Target, a tail assembly chaperone protein: MDKKLLDALAAKAEQRKADKAKAKQFEVGGQMLDFVKIGHTAQLDAYEAFIEASGNVSTSLSIAAQVIYDCCPALQEPALHAALGITDPYDTVWALMSVREVNVLGQQIFAWLELLPEDENAKAEQDPAKN

Starting binder, a nanobody: QVQLQESGGGLVQAGGSLRLSCAASGSKFRISRLTWYRQAPGKQREWVATMTYYGKKNYASSVEGRFTLSRDNAKNTVYLQMNSLKPEDTAVYYCNLYEDLQKYWGQGTQVTVSS

The predicted pose of the binder on its target:
Amino acid sequence: MDKKLLDALAAKAEQRKADKAKAKQFEVGGQMLDFVKIGHTAQLDAYEAFIEASGNVSTSLSIAAQVIYDCCPALQEPALHAALGITDPYDTVWALMSVREVNVLGQQIFAWLELLPEDENAKAEQDPAKN
Amino acid sequence: QVQLQESGGGLVQAGGSLRLSCAASGSKFRISRLTWYRQAPGKQREWVATMTYYGKKNYASSVEGRFTLSRDNAKNTVYLQMNSLKPEDTAVYYCNLYEDLQKYWGQGTQVTVSS
Repeated sequence: MDKKLLDALAAKAEQRKADKAKAKQFEVGGQMLDFVKIGHTAQLDAYEAFIEASGNVSTSLSIAAQVIYDCCPALQEPALHAALGITDPYDTVWALMSVREVNVLGQQIFAWLELLPEDENAKAEQDPAKN
Repeated sequence: QVQLQESGGGLVQAGGSLRLSCAASGSKFRISRLTWYRQAPGKQREWVATMTYYGKKNYASSVEGRFTLSRDNAKNTVYLQMNSLKPEDTAVYYCNLYEDLQKYWGQGTQVTVSS
């Protein structure tokens, strides 16, 4: 293998590793919260679940809410659950977000996790963390 | 129609073990979240443990290290292995399935731990 090609591929691999380690902020309940990528196995399982949903809105929203929760450490704080009177921790998302907000954020998170094709128009015009 | 059936409850001495089962029918079991709750007489329902559709397992601090979730997708069943049982674990245990923005409940199974 050409050394120049090897170096280019190695540099690409390092760039991807750095990009995967980045936290990103998204809005939840009027607050900008840190989101951290879930592990590689969980990302693959989320992709398989999205495929199995076959575009069913209720199924996709259920999956999105779980992924939002698991990617956002602030939502996982026991103190927050106690303050909200939450018995099921995964109900935290629905206590703070509407169906529309879950749908929008879910799409943005799946794109950020590289689980959905990016919309070329949206990519050209917007930071996906806004709105 | 989604239906849930719990089983495996009973009477056991402190320090003993039980394995609860929750069998689901009529569900998209593979992509649903399953949760165990318990309720002792005169108390609020308490979250015990959750298994997400991708197999992440979460436990209440009161049971972590003693209770273990597992699933059998071929049988549409989730199991709760309960070890080192204490009298304070005495409750009716309920299986809950969250699917398509709806929660479905089983009828519960009694667990009684004698001292």

The site combines a helical surface with loop residues. Target Ala46, Ala49, Ile63, Tyr90 and Trp94 offer nonpolar packing among the acidic Asp45, Glu52, Asp70, Asp88 and Asp91. The structures and the effect of each sequence change are computed, not measured. Nanobody numbering is sequential, and replaced residues are always the binder's, their partners the target's. Each candidate is built on the reference, the best design so far, and compared with it.

The first candidate carries p.Arg30Asp in CDR1 and p.Lys56Asp in CDR2, where the original residues form salt bridges with Glu52 and Asp70, respectively. In short, binding is likely worse. Binder Asp30 finds no steady partner and Asp56 sits near the like charge of target Asp70, so either charge reversal could be responsible.

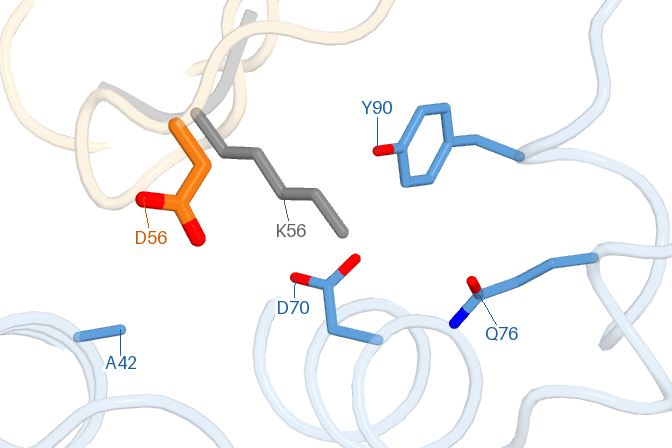
Replacement p.Lys56Asp near target Asp70 and Tyr90, with the old side chain gray, the new one orange and target residues blue. Each close-up shows one of several predicted models, with close polar atoms joined by dashes; the description keeps to bonds found in a majority of the models.

In CDR3, p.Lys103His replaces a lysine that pairs with both Asp88 and Asp91. The change seems to hurt predicted binding. Histidine hardly reaches either carboxylate, probably because it is shorter and mostly uncharged.

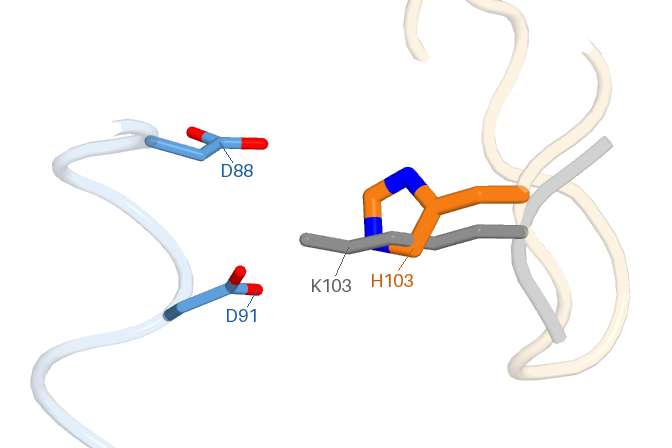
Replacement p.Lys103His with target Asp88 and Asp91.

Next, p.Thr50His alters a CDR2 residue resting against Tyr90. Following this replacement, predicted binding is greatly reduced. No reliable pose emerges, so crowding by the larger ring is only a guess.

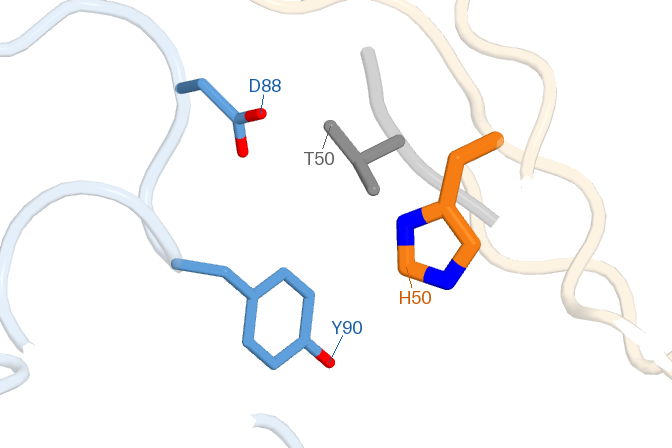
Replacement p.Thr50His with target Asp88 and Tyr90.

The CDR2 tyrosine removed by p.Tyr54Leu contacts Ala42 and Asp45 and hydrogen-bonds to Asp70. The candidate likely ranks alongside the reference. Leucine lies against Asp45 and Ala46, while target Asp88 trades its bonds to binder Tyr37 and Lys103 for ones to Thr35 and Thr50. The tyrosine's hydrogen bond appears dispensable here.

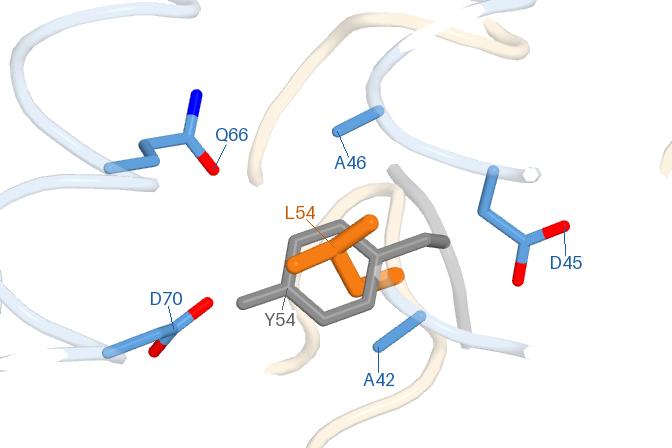
Replacement p.Tyr54Leu with target Ala42, Asp45, Ala46 and Asp70.

Together, p.Thr50Val and p.Tyr54Phe strip the hydroxyls from the threonine beside Tyr90 and the tyrosine bonded to Asp70. This variant is predicted to bind worse, and its placement is uncertain. Since leucine at 54 manages without a hydroxyl, I suspect position 50, though the pair cannot prove it.

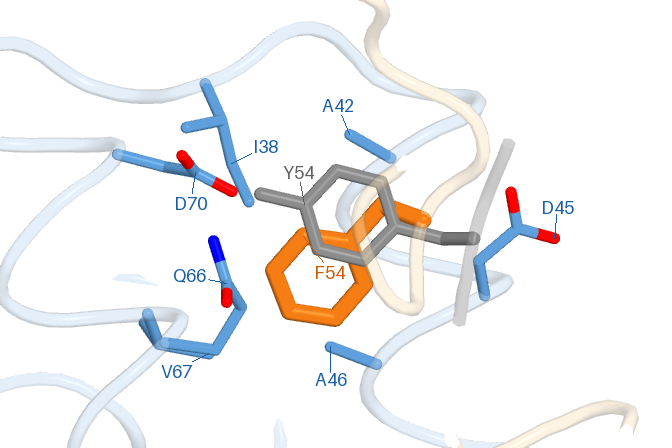
Replacement p.Tyr54Phe with target Asp45, Ala46, Gln66 and Asp70.

Another pair is p.Tyr53Trp, at a CDR2 residue contacting Ala46, Ala49, Ile63 and Gln66, and p.Tyr98His, at a CDR3 residue hydrogen-bonded to Trp94. Affinity is estimated to be close to that of the reference. Tryptophan keeps much of the packing, exchanging Gln66 for Asp45, and histidine bonds to Ser62 instead, so the trades may roughly balance.

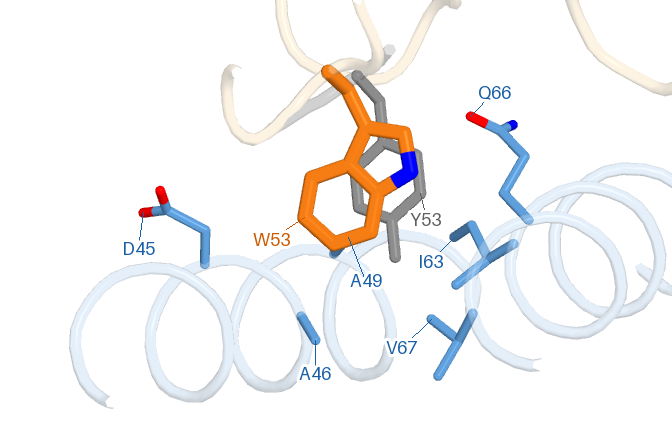
Replacement p.Tyr53Trp with target Asp45, Ala46, Ala49 and Ile63.

In CDR2, p.Asn58Met replaces an asparagine hydrogen-bonded to Tyr90. The short version is likely better binding, and this becomes the reference. Methionine lies against both Tyr69 and Tyr90, where a flexible, nonpolar chain plausibly suits the aromatic rings.

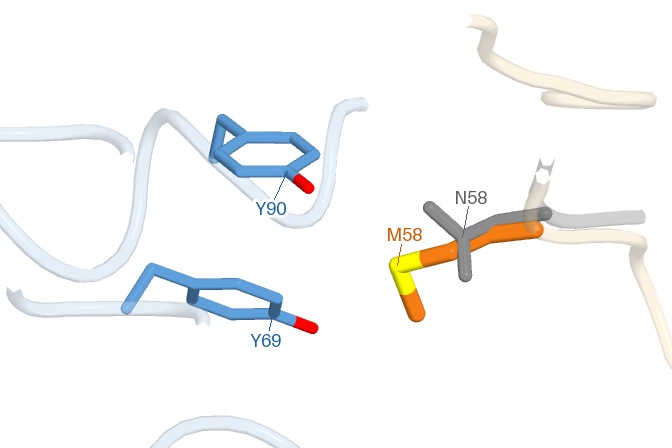
Replacement p.Asn58Met with target Tyr69 and Tyr90.

Two CDR1 replacements follow, p.Ile31Ser and p.Thr35Lys. The isoleucine nestles against Ala49, Glu52 and Thr59, while the threonine only grazes Asp88. The pair seems to hurt predicted binding severely. With no dependable pose, lost packing at 31 and excess length at 35 both remain possible causes.

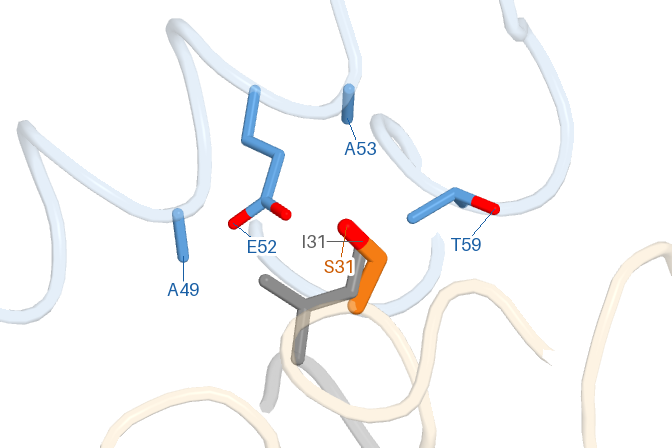
Replacement p.Ile31Ser with target Ala49, Glu52, Ala53 and Thr59.

On its own, p.Thr35Phe changes that same threonine at the edge of Asp88. Following it, computed binding drops sharply, and the binder again has no convincing placement. Both larger residues tried here accompany large losses, suggesting little spare room.

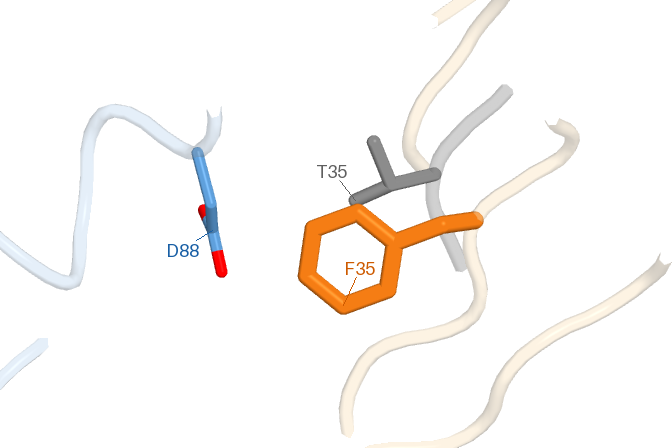
Replacement p.Thr35Phe with target Asp88.

Now p.Tyr54Asn is combined with p.Tyr98His. Binder Tyr54 contacts Ala42, Asp45 and Asp70, and Tyr98 touches Ser62 and bonds to Trp94. The candidate likely ranks above the reference, and both replacements are kept. Asparagine touches only Asp45, and histidine bonds to Ser62. These sparser contacts do not explain the gain, which may arise elsewhere: binder Arg33 acquires a salt bridge to Asp91 and Ile31 reaches Ala53, although other contacts lapse.

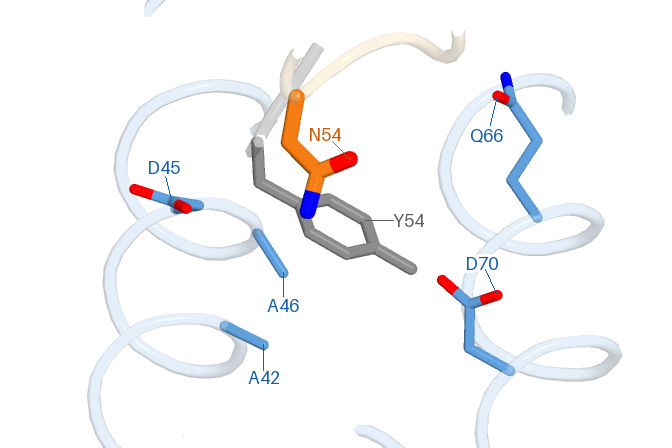
Replacement p.Tyr54Asn with target Ala42, Asp45 and Asp70.

Within CDR3, p.His98Phe replaces the histidine bonded to Ser62, and p.Asp100Arg an aspartate that touches Ser58 and bonds to Thr59. The variant is predicted to bind better and becomes the reference. Phenylalanine lies against Ser62 and Trp94, while arginine merely brushes Ser58. Aromatic packing could be the reason, but so could a more positive charge facing an acidic site.

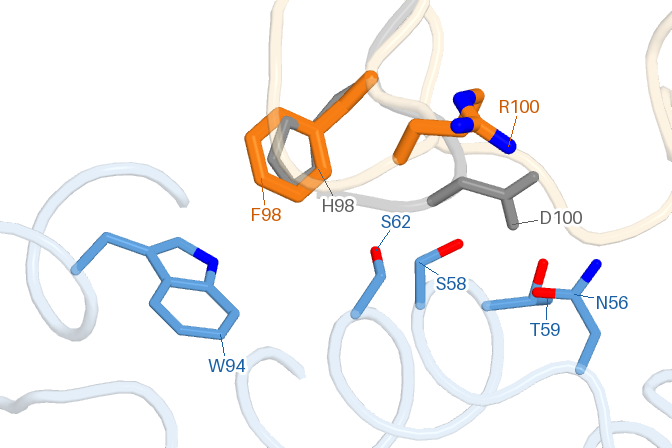
Replacements p.His98Phe and p.Asp100Arg with target Ser58, Thr59, Ser62 and Trp94.

The next candidate joins p.Ser32Asp, at a CDR1 position with no steady partner, to p.Met58Asn, where methionine now covers Pro89 and Tyr90. Its estimated affinity is lower than the reference's. Aspartate scarcely meets Thr59, asparagine scarcely meets Tyr90, and binder Ile31 leaves Ala49 and Ala53. Thinner packing in either loop may account for the loss.

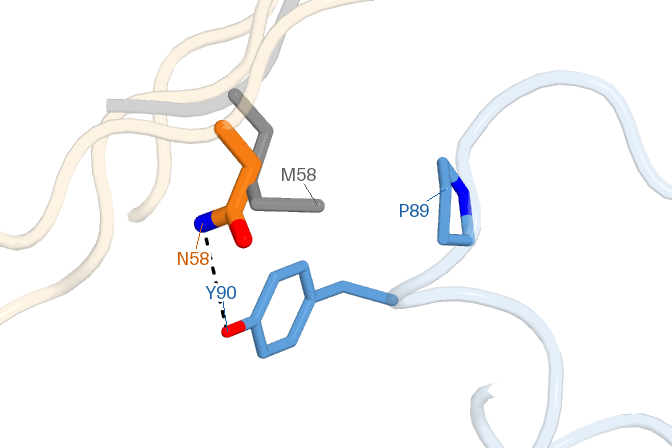
Replacement p.Met58Asn with target Pro89 and Tyr90.

Then p.Ser32Asp, at the same unengaged serine, is paired with p.Asn54Tyr, where asparagine touches only Asp45. In short, binding is likely unchanged. Aspartate bonds to Ser62 and Gln66. Tyrosine spreads over Asp45, Ala46, Ile63, Gln66 and Val67, hydrogen-bonding to Asp70 and the backbone of the last two. Binder Ile31 loses Ala49 and Glu52, however, perhaps cancelling the benefit.

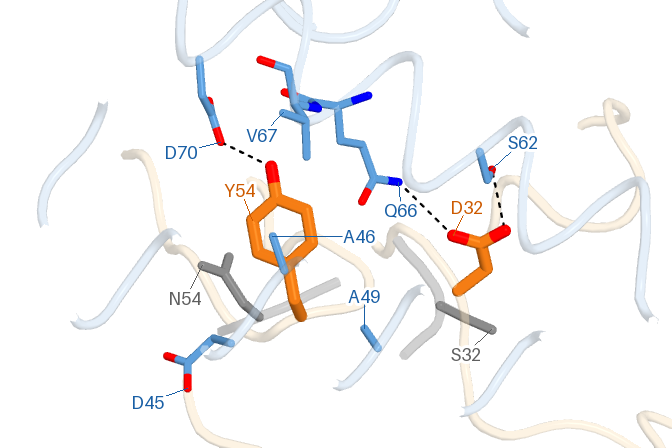
Replacements p.Asn54Tyr and p.Ser32Asp with target Ser62, Gln66, Val67 and Asp70.

Combining p.Asn54Tyr with p.Met58Asn changes the residue on Asp45 and the one on Pro89 and Tyr90. This seems to hurt predicted binding. Tyrosine makes the same broad contacts and asparagine bonds to Tyr90, but binder Ile31 again loses packing. Both weaker candidates built on this reference lack methionine, hinting that it matters in this setting.

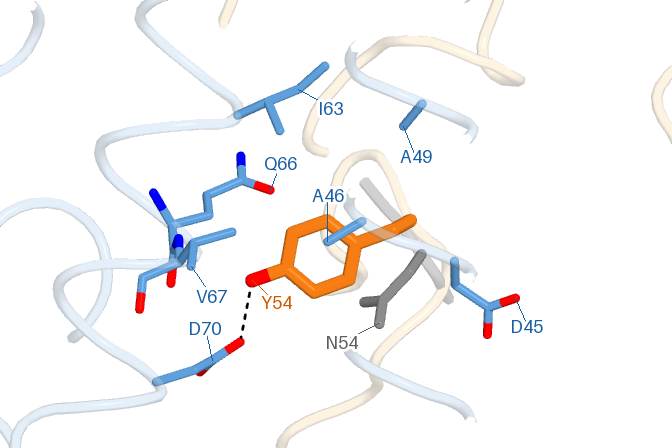
Replacement p.Asn54Tyr with target Asp45, Ile63, Gln66 and Asp70.

Next, p.Tyr53Ser accompanies p.Asn54Tyr. Binder Tyr53 covers Ala46, Ala49, Ile63, Gln66 and Val67, with a backbone bond to Gln66, while Asn54 touches Asp45. Following these replacements, predicted binding is enhanced, giving a new reference. Serine keeps Ile63 and the backbone bond and adds another hydrogen bond to Gln66. Tyrosine makes the contacts that brought no net gain in the previous two candidates, but now binder Ile31 keeps its packing. Perhaps a small neighbour lets the ring settle without displacing CDR1.

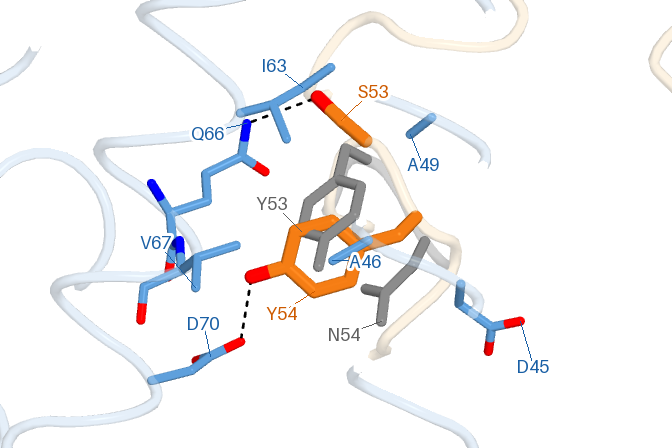
Replacements p.Tyr53Ser and p.Asn54Tyr with target Ala46, Ile63, Gln66, Val67 and Asp70.

Alone, p.Met58Asn removes the methionine lying on Pro89 and Tyr90. The candidate likely ranks level with the reference, which stays. Asparagine both touches and hydrogen-bonds to Tyr90, so methionine's earlier advantage appears to depend on the surrounding sequence.

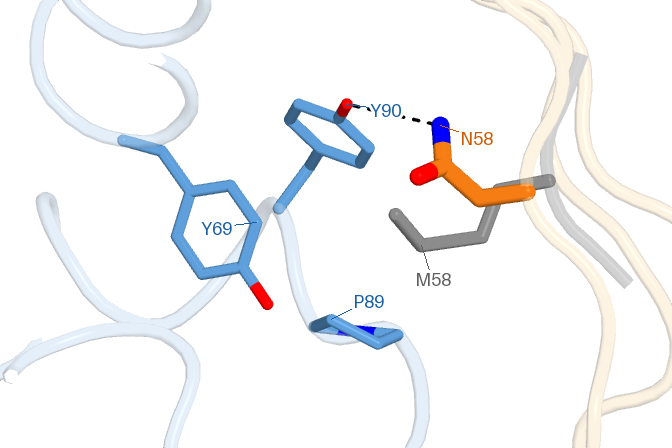
Replacement p.Met58Asn with target Tyr69, Pro89 and Tyr90.

With p.Tyr54Trp, the residue replaced is the broadly packed tyrosine bonded to Asp70 and the target backbone. The variant is expected to bind no differently. Tryptophan covers the same residues without those hydrogen bonds, suggesting that a larger ring's packing can stand in for them.

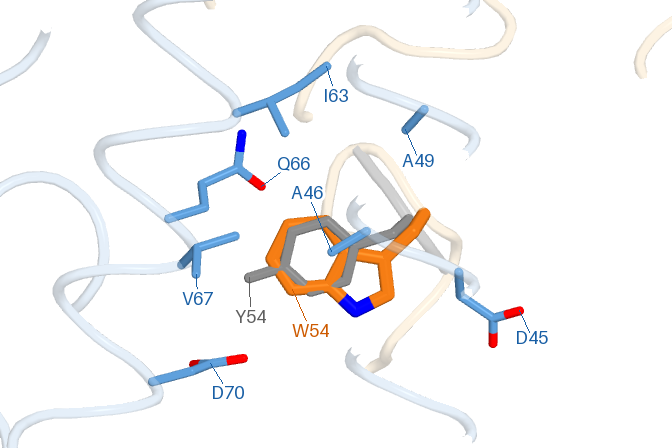
Replacement p.Tyr54Trp with target Asp45, Ile63, Val67 and Asp70.

The pair p.Arg30Asn and p.Tyr54Met replaces the arginine bridging to Glu52 and that same tyrosine. Affinity is estimated to be lower than the reference's. Asparagine has no lasting contact, methionine keeps most of the packing but no hydrogen bonds, and binder Ile31 loses Ala49, Glu52 and Ala53. Given the tolerance seen at 54, a loosened CDR1 is the likelier cause, though it is not isolated.

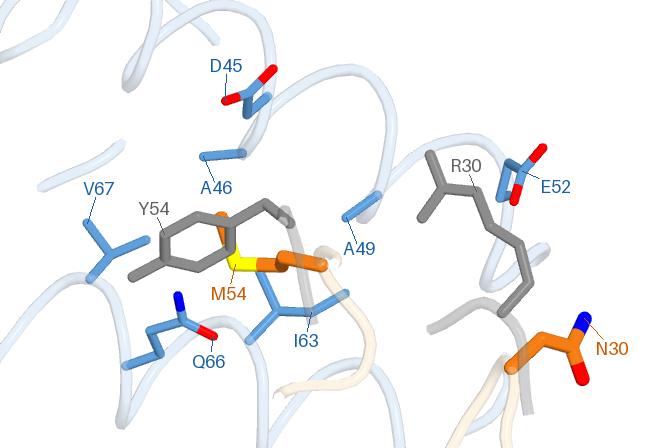
Replacements p.Tyr54Met and p.Arg30Asn with target Ala46, Ala49, Glu52 and Ile63.

The best design overall carries p.Tyr53Ser, p.Asn58Met, p.Tyr98Phe and p.Asp100Arg, with position 54 back at its original tyrosine. It is predicted to bind far better than the start, with a confidently modelled interface.

Final sequence: QVQLQESGGGLVQAGGSLRLSCAASGSKFRISRLTWYRQAPGKQREWVATMTSYGKKMYASSVEGRFTLSRDNAKNTVYLQMNSLKPEDTAVYYCNLFERLQKYWGQGTQVTVSS

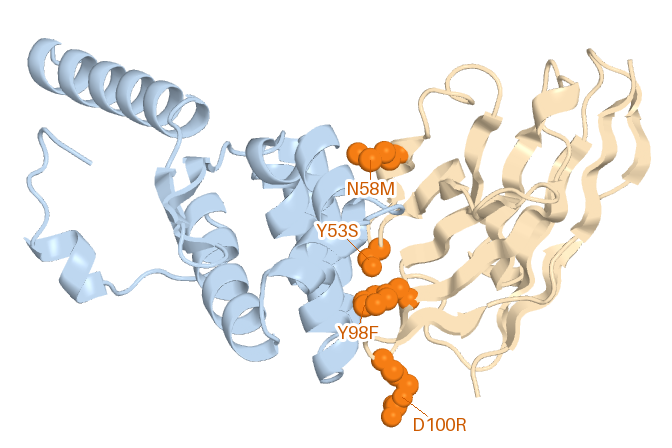
The final complex, with the target pale blue, the binder pale orange and side chains that differ from the start as orange spheres.

The predictions favor a binder that meets this target's acids with long, positive side chains: Arg30 at Glu52, Arg33 at Asp88 and Asp91, Lys56 at Asp70 and Lys103 at Asp91. Between these, they favor nonpolar packing, with Ile31 on target Ala49 and Ala53, framework Trp47 on Pro89, and Phe98 and Leu101 on Trp94. Binder Ser53 beside a tyrosine or tryptophan at 54 suits the helix bearing Ile63 and Gln66. Methionine at 58 suits target Tyr90, though asparagine does about as well in the final setting, and binder Arg100 has no clear contact role.

Binder positions 35 and 50 appear to need small side chains, and in the final model both threonines hydrogen-bond to target Asp88. The predictions argue against bulk at either position, against removing or reversing the salt-bridging charges, and against changes that pull binder Ile31 off its patch.